The surface covered by this binder is a mostly helical face of an HD/PDEase domain-containing protein from Bacteria candidate phyla. Leucines, isoleucines, valines and a phenylalanine form its hydrophobic center, and charged side chains line the rim. All structures and effects described here came from computation, and none has been confirmed by experiment.

Target sequence: MKKLIPSEAKKIALDIFTKADLIDRGEFLLVHSEKVSRVARMIAQKLEISDEVFEIAGWVHDIGYAKDFENHADFAIPTLKELGYGVSDILEDCILNHGNGKSPKTTEGKIFQVADKLSIFDADIIEGILKNGSFPLRDDDINFLKMMSENALKLVKNFSK

Starting binder, 65 residues: MLSKFRAWARLADNPDFALLVFYLALLETDDPDEQRREVAPYFGGDPEKVDEAYEAFERELEEAS

This is the structural model for those sequences.
């Protein structure tokens, strides 16, 4: 199997999110993927650890939405394997355990989970949610963002210990 | 435009949200003036709201240290 590198991870995300039936929300997922990649790399750089896996994970962690909205994390890895890529244990942890309520098993997985939730509050993401709704859509986007703020702050505080 | 402004204002009044946007700014820079410039759009450019949020963030960092 091929080794997944950052430029290929970006190409995979671009291809999937522009082609899949995502209820016209593929562009939102592309912006989100880029922001998570950037935030995770900044955290890794502050901690003086390798950041390559975070760029890869950022681009590909949500590609499973093309197959299954409810289990998107579980479908990302099979999608990569179908494309001929090997997935390291660290990359697998980042992908499988990024969601709320999950418990990442590696330092990198913990960093990525924090980055995923913190990136929601990037100005471009918030503006997109306020204009076009969250993904998946919610009944009350302000209440959703307030709830996500509480959850993200808990993760950030626990990580900073 | 007015509904967008009111939505931002309601969100910016949330203390958890205000802290989170400053945590993002801290990743970009250690300079408090740059942090304030980075977060100003979240508060509609209102300098009083930015200053209030920064003071809360500063207290948060002091409690964590």
């Amino acid at each position: 199997m091929k080794k997944l590198i950052p430029s290929e991870a970006k190409k995979i995300a671009l291809d999937i999110f522009t082609k899949a039936d995502l209820i016209d929300r593929g562009e939102f997922l592309l912006v989100h993927s880029e922001k998570v990649s950037r935030v995770a790399r900044m955290i890794a750089q502050k901690l003086e650890i390798s950041d390559e896996v975070f760029e890869i994970a950022g681009w590909v962690h949500d590609i499973g939405y093309a197959k299954d909205f409810e289990n998107h994390a579980d479908f990302a890895i099979p999608t990569l394997k179908e494309l001929g890529y090997g997935v390291s244990d660290i990359l697998e942890d980042c992908i499988l355990n990024h969601g709320n309520g999950k418990s990442p098993k590696t330092t990198e997985g913990k960093i990525f989970q924090v980055a995923d939730k913190l990136s929601i509050f990037d100005a471009d993401i918030i503006e997109g949610i306020l204009k076009n709704g969250s993904f998946p859509l919610r009944d009350d986007d302000i209440n959703f963002l307030k709830m996500m703020s509480e959850n993200a702050l808990k993760l950030v505080k626990n990580f900073s210990k | 435009m007015l509904s967008k402004f009111r939505a931002w204002a309601r969100l910016a009044d949330n203390p958890d949200f205000a802290l989170l946007v400053f945590y993002l700014a801290l990743l970009e820079t250690d300079d408090p003036d740059e942090q304030r410039r980075e977060v100003a759009p979240y508060f509609g450019g209102d300098p009083e709201k930015v200053d209030e949020a920064y003071e809360a963030f500063e207290r948060e960092l002091e409690e964590a240290s």

The binder had four helices. Helix 2 laid F17, L20, Y23 and L24 across the target's central patch of L118, F121, I126, L153 and V156, while helix 1 covered the target's L130, I142 and L145. At the rim, binder residues K4, E28, D30 and E60 formed salt bridges with target residues E127, R38, K46 and K157, respectively. Each variant was made by mutating the running best, initially this design.

The first variant, L27Y with E60Y, written here as L27→Y and E60→Y, was predicted to diminish binding greatly. The binder's L27 had rested against the target's M42 and I43, and E60, on helix 4, had paired with the target's K157. The variant could not be placed reliably. Crowding at position 27 or loss of the charge pair could each be responsible.

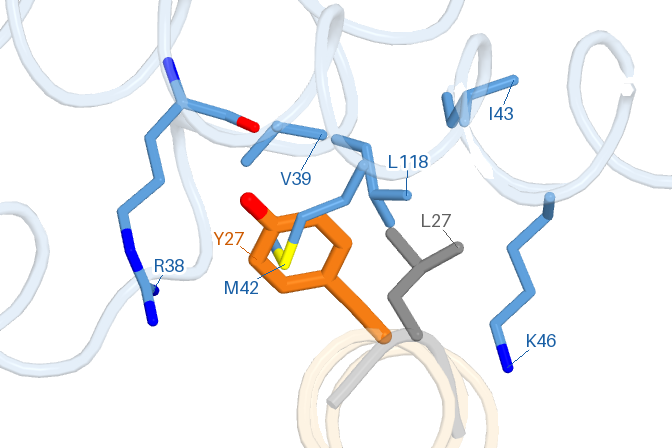
L27→Y overlaid on the earlier pose, with the old side chain gray, the new one orange, and target residues including M42, I43 and K46 blue. Only one of the repeated predictions is pictured each time, with dashes for its possible hydrogen bonds; the discussion ignores those that don't recur across predictions.

With L27→I and Y42→F, predicted binding was reduced. The isoleucine kept the target's I43 but lost M42. On binder helix 3, phenylalanine still packed against the target but, lacking a hydroxyl, gave up tyrosine's hydrogen bonds to the target backbone at F121 and A123. New contacts elsewhere, including a salt bridge from binder E28 to target K35, apparently did not compensate.

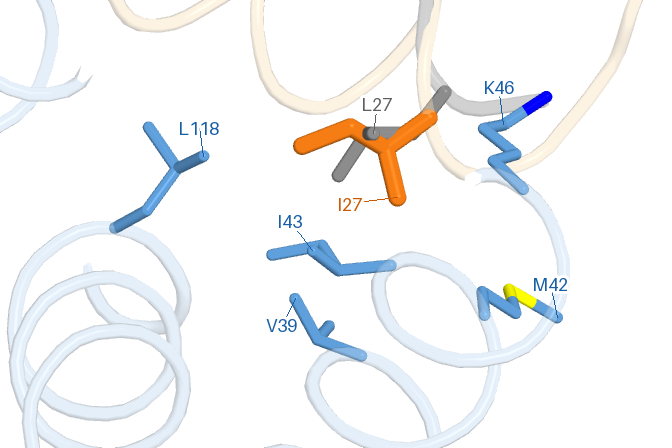
L27→I beside the target's V39, M42 and I43.

The pair D16→F and Y42→K was strongly disfavored by the calculation. D16, early in binder helix 2, had lain against the target's S149, E150 and L153, and Y42 against target residues F121 to A123. No dependable pose emerged. A bulky ring may have suited the first, partly polar site poorly, or lysine may have failed to replace aromatic packing at the second.

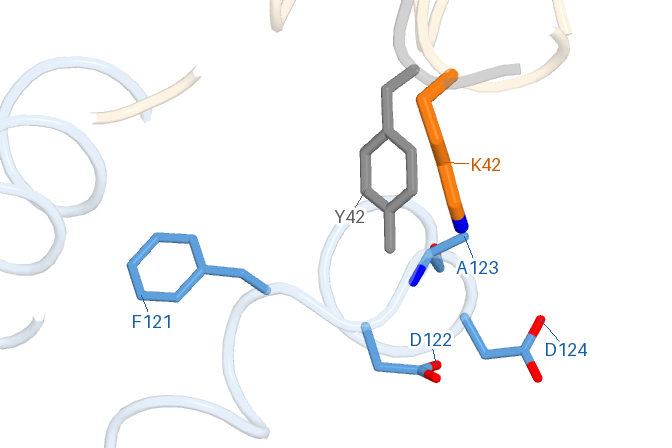
Y42→K overlaid on the earlier pose, near the target's F121, D122 and A123.

Combining K4→Y, V21→K and L27→I sharply reduced predicted binding and left the binder's placement uncertain. The mutations removed the charge that paired with the target's E127, put a charge where valine had grazed the target's F121, and reshaped position 27. Burying a lysine is generally costly, but its effect was not isolated.

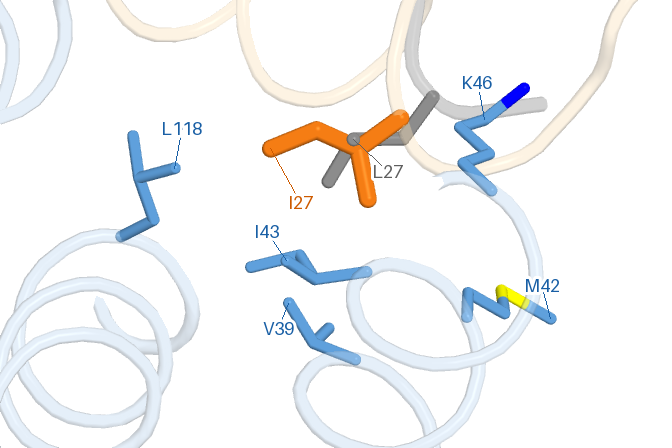
L27→I with the target's M42, I43 and K46.

A64→L alone was predicted to diminish binding substantially. This alanine on binder helix 4 had no lasting contact with the target, and the variant had no trustworthy pose, so the contacts do not explain the result.

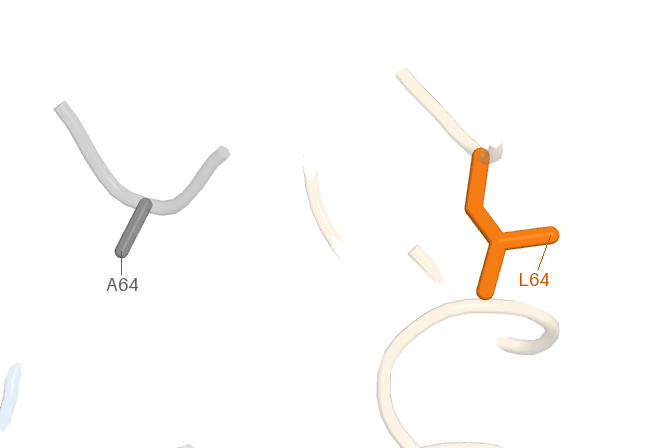
A64→L overlaid on the earlier pose, with no target residue close enough to draw.

The calculation heavily disfavored R6→E, A18→D and L20→M together. Only L20 had engaged the target steadily, sitting among its L118, F121, S149, A152 and L153. With no reliable complex to inspect, the methionine's effect could not be separated from that of the new acidic residues, which may have disturbed the binder's own fold.

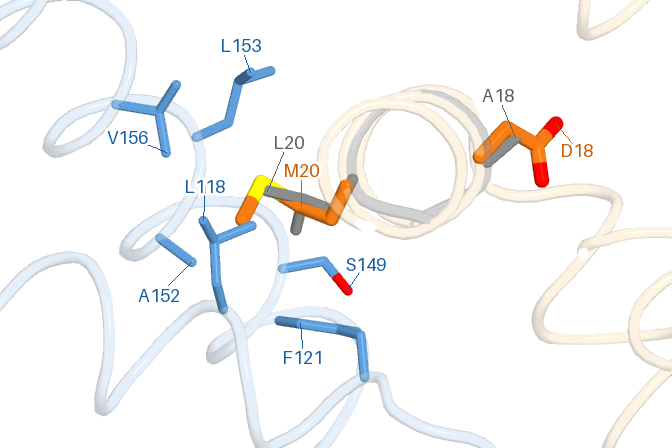
L20→M and A18→D, with target residues including L118, F121 and L153.

Predicted binding was also much reduced by N14→L with E28→M. The binder's loop residue N14 had only brushed the target's K146 and S149, whereas E28 had paired with the target's R38 and leaned on M42. The variant found no convincing pose, perhaps because hydrophobic side chains fitted these polar edges poorly.

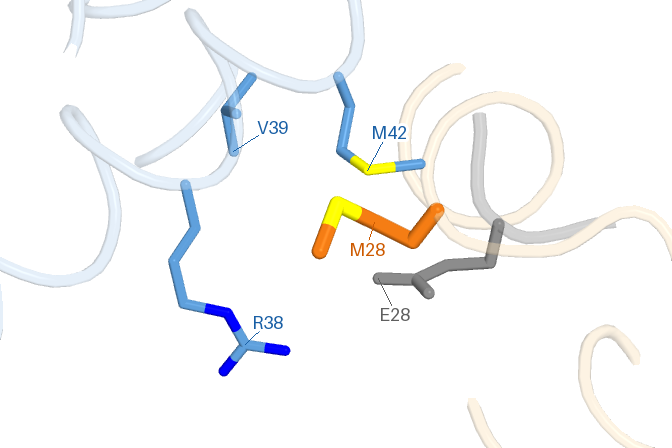
E28→M near the target's R38, V39 and M42.

Y23→I with L24→I was predicted to diminish binding severely. The tyrosine had covered the target's L153 and V156, and the leucine its L118 and F121. The new contacts could not be established. Isoleucine branches close to the backbone, so it may have fitted this central stretch of helix less well.

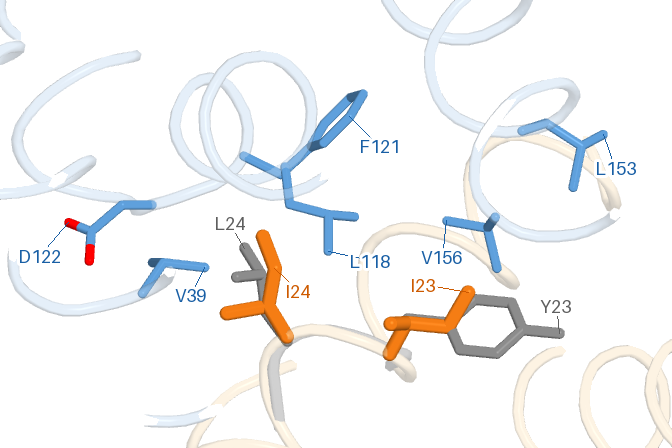
Y23→I and L24→I, with the target's L118, F121, L153 and V156.

L20→M with E28→N was predicted to boost binding, and this variant became the running best. Methionine kept most of leucine's target partners, exchanging S149 for V156, which suggests that its flexible chain fitted the hydrophobic patch. Asparagine gave up the salt bridge to the target's R38 and only skimmed M42. Elsewhere, binder L24 reached target D122, while binder D16 came near the like-charged target E150. Neither mutation can be credited alone, but methionine was evidently acceptable in this company.

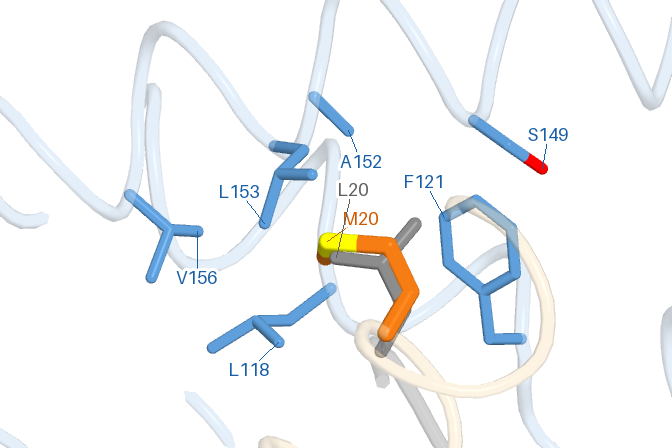
L20→M among the target's F121, A152, L153 and V156.

W8→Y was favored by the calculation and was carried forward. On binder helix 1, tryptophan had touched the target's I126 and L130, and the smaller tyrosine kept only L130. Binder V21 gained packing against target F121, while binder Y42 lost its hydrogen bonds to the target backbone. A smaller ring may have let the binder settle differently, although the contacts give no clear reason for the gain.

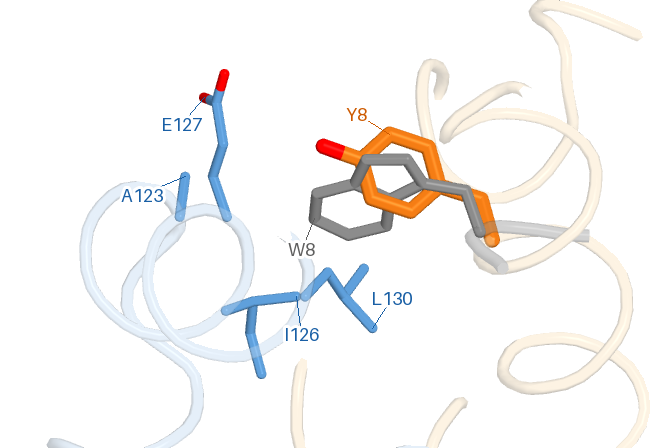
W8→Y beside the target's I126, E127 and L130.

With L2→I, L24→Y and A64→L, predicted binding was improved, and all three entered the running best. Y24 retained leucine's packing on the target's L118, F121 and D122, added V39, and hydrogen-bonded to R38 and D122. A ring tipped with a hydroxyl plausibly suits this boundary between hydrophobic and charged surface. Binder I2, like the leucine before it, made no steady contact. L64, strongly disfavored alone in the starting design, now touched the target's S160, a reminder that a mutation's effect can depend on its background. Y24 offers the likeliest explanation, but it was not tested separately.

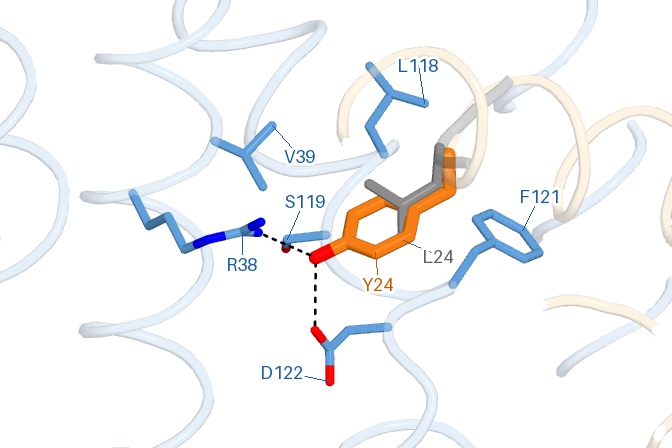
L24→Y among the target's R38, V39, F121 and D122.

P41→F greatly reduced predicted binding. The proline, on binder helix 3, had no persistent target contact, and the variant could not be positioned with confidence. Contacts offer no explanation, though proline may have helped shape the local backbone.

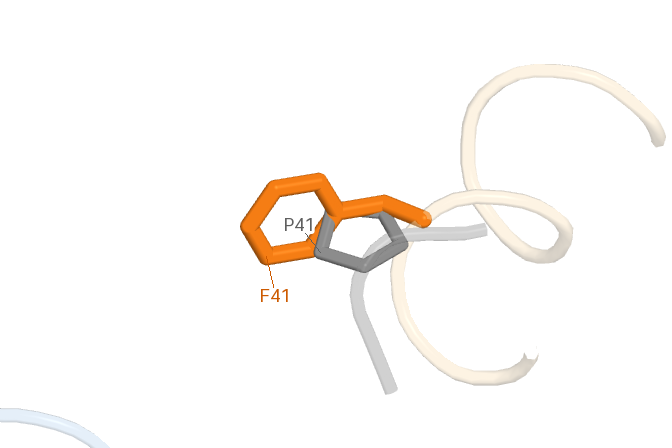
P41→F, with no target residue near enough to show.

E60→L was strongly disfavored by the calculation. Glutamate had packed against the target's K157 and formed a salt bridge with it. Leucine instead met the target's V156 and F159, the binder shifted, and its R10 and N14 lost their contacts with target I142 and K146. The charge pair probably helped hold the binder in register.

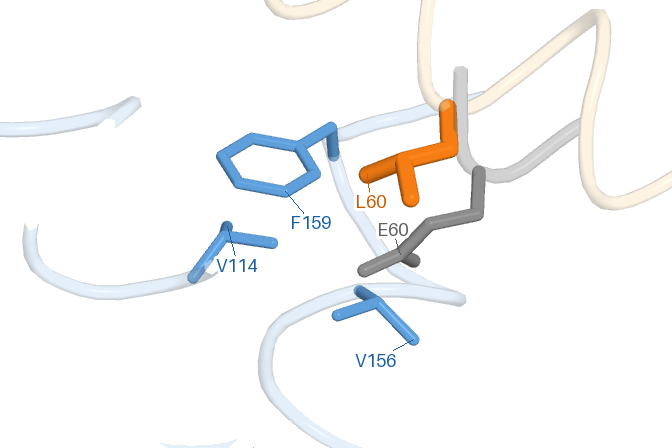
E60→L, with the old binder overlaid on the new pose, near the target's V114, V156 and F159.

After L26→K and R59→E, predicted binding was essentially unchanged, and the running best was retained. These positions on binder helices 2 and 4 had no steady target contact just before or after mutation, which may explain their tolerance.

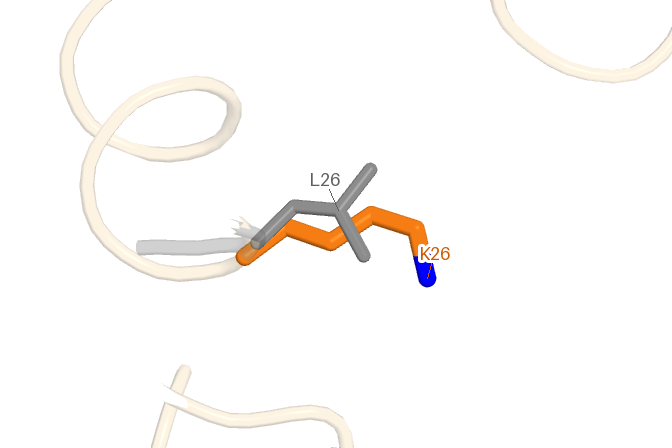
L26→K, with no target residue within drawing distance.

F5→Q, A9→G and E60→L together were predicted to diminish binding markedly. The two helix 1 positions made no stable target contact in either form. Leucine again lost the salt bridge to the target's K157 and touched V156, and in the shifted pose binder Y8 moved from target L130 to I126. This fits a positioning role for E60, although the other mutations may also have weakened helix 1.

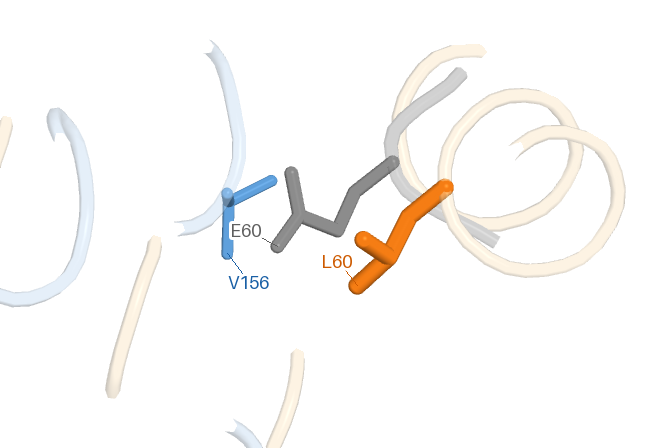
E60→L beside the target's V156, with the old binder overlaid on the new pose.

A56→D left predicted binding far reduced. Neither side chain at this helix 4 position steadily touched the target, yet binder Y24 lost its hydrogen bond to target R38. The effect was presumably indirect, perhaps from a charge disturbing the packing between binder helices.

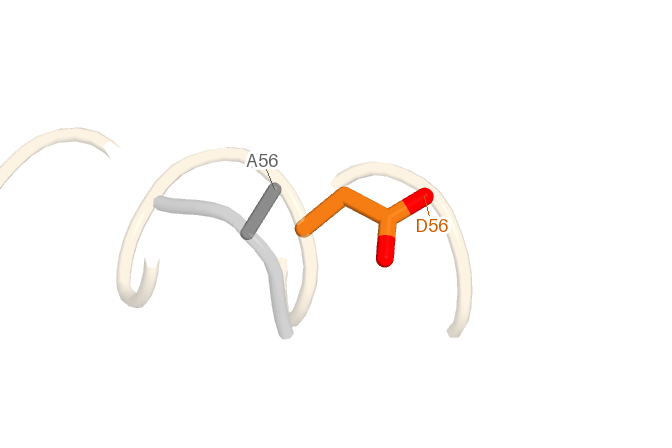
A56→D, with no target residue close enough to appear.

The best design overall carried L2→I, W8→Y, L20→M, L24→Y, E28→N and A64→L. It was strongly favored over the start, and its interface was predicted with confidence.

Final sequence: MISKFRAYARLADNPDFALMVFYYALLNTDDPDEQRREVAPYFGGDPEKVDEAYEAFERELEELS

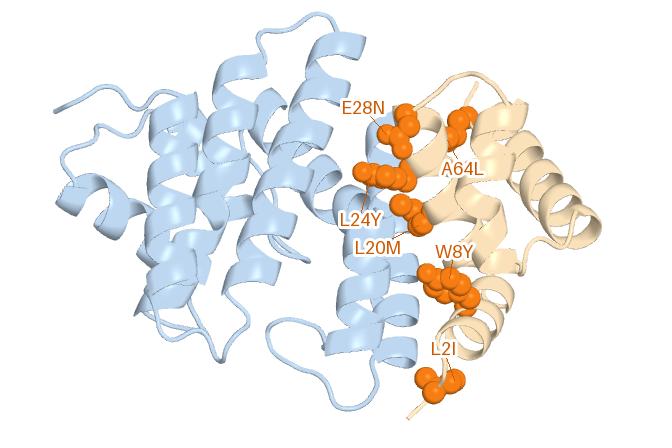
The final complex, with the target pale blue, the binder pale orange, and side chains that differ from the start as orange spheres.

The predictions favor a binder whose helix 2 covers the target's hydrophobic center with aromatic and flexible nonpolar side chains: F17 against the target's F121 and I126, M20 and Y23 against its L153 and V156, and L27 against its V39 and M42. Where that patch meets charge, they favor hydrogen-bonding groups. In the final model, binder Y24 bonded to the target's R38 and D122, and binder N28 also reached R38. On helix 1, tyrosine was preferred to tryptophan at position 8, with L11 covering the target's I142 and L145. At the rim, the favored design kept binder K4 opposite target E127 and, with more direct support, an acidic residue at position 60 opposite target K157.

The predictions argue against leucine at binder position 60, phenylalanine at 41 and aspartate at 56, even though the last two positions had no steady target contact. Less firmly, because these mutations came only in combinations, they also disfavor isoleucine at 23, 24 and 27.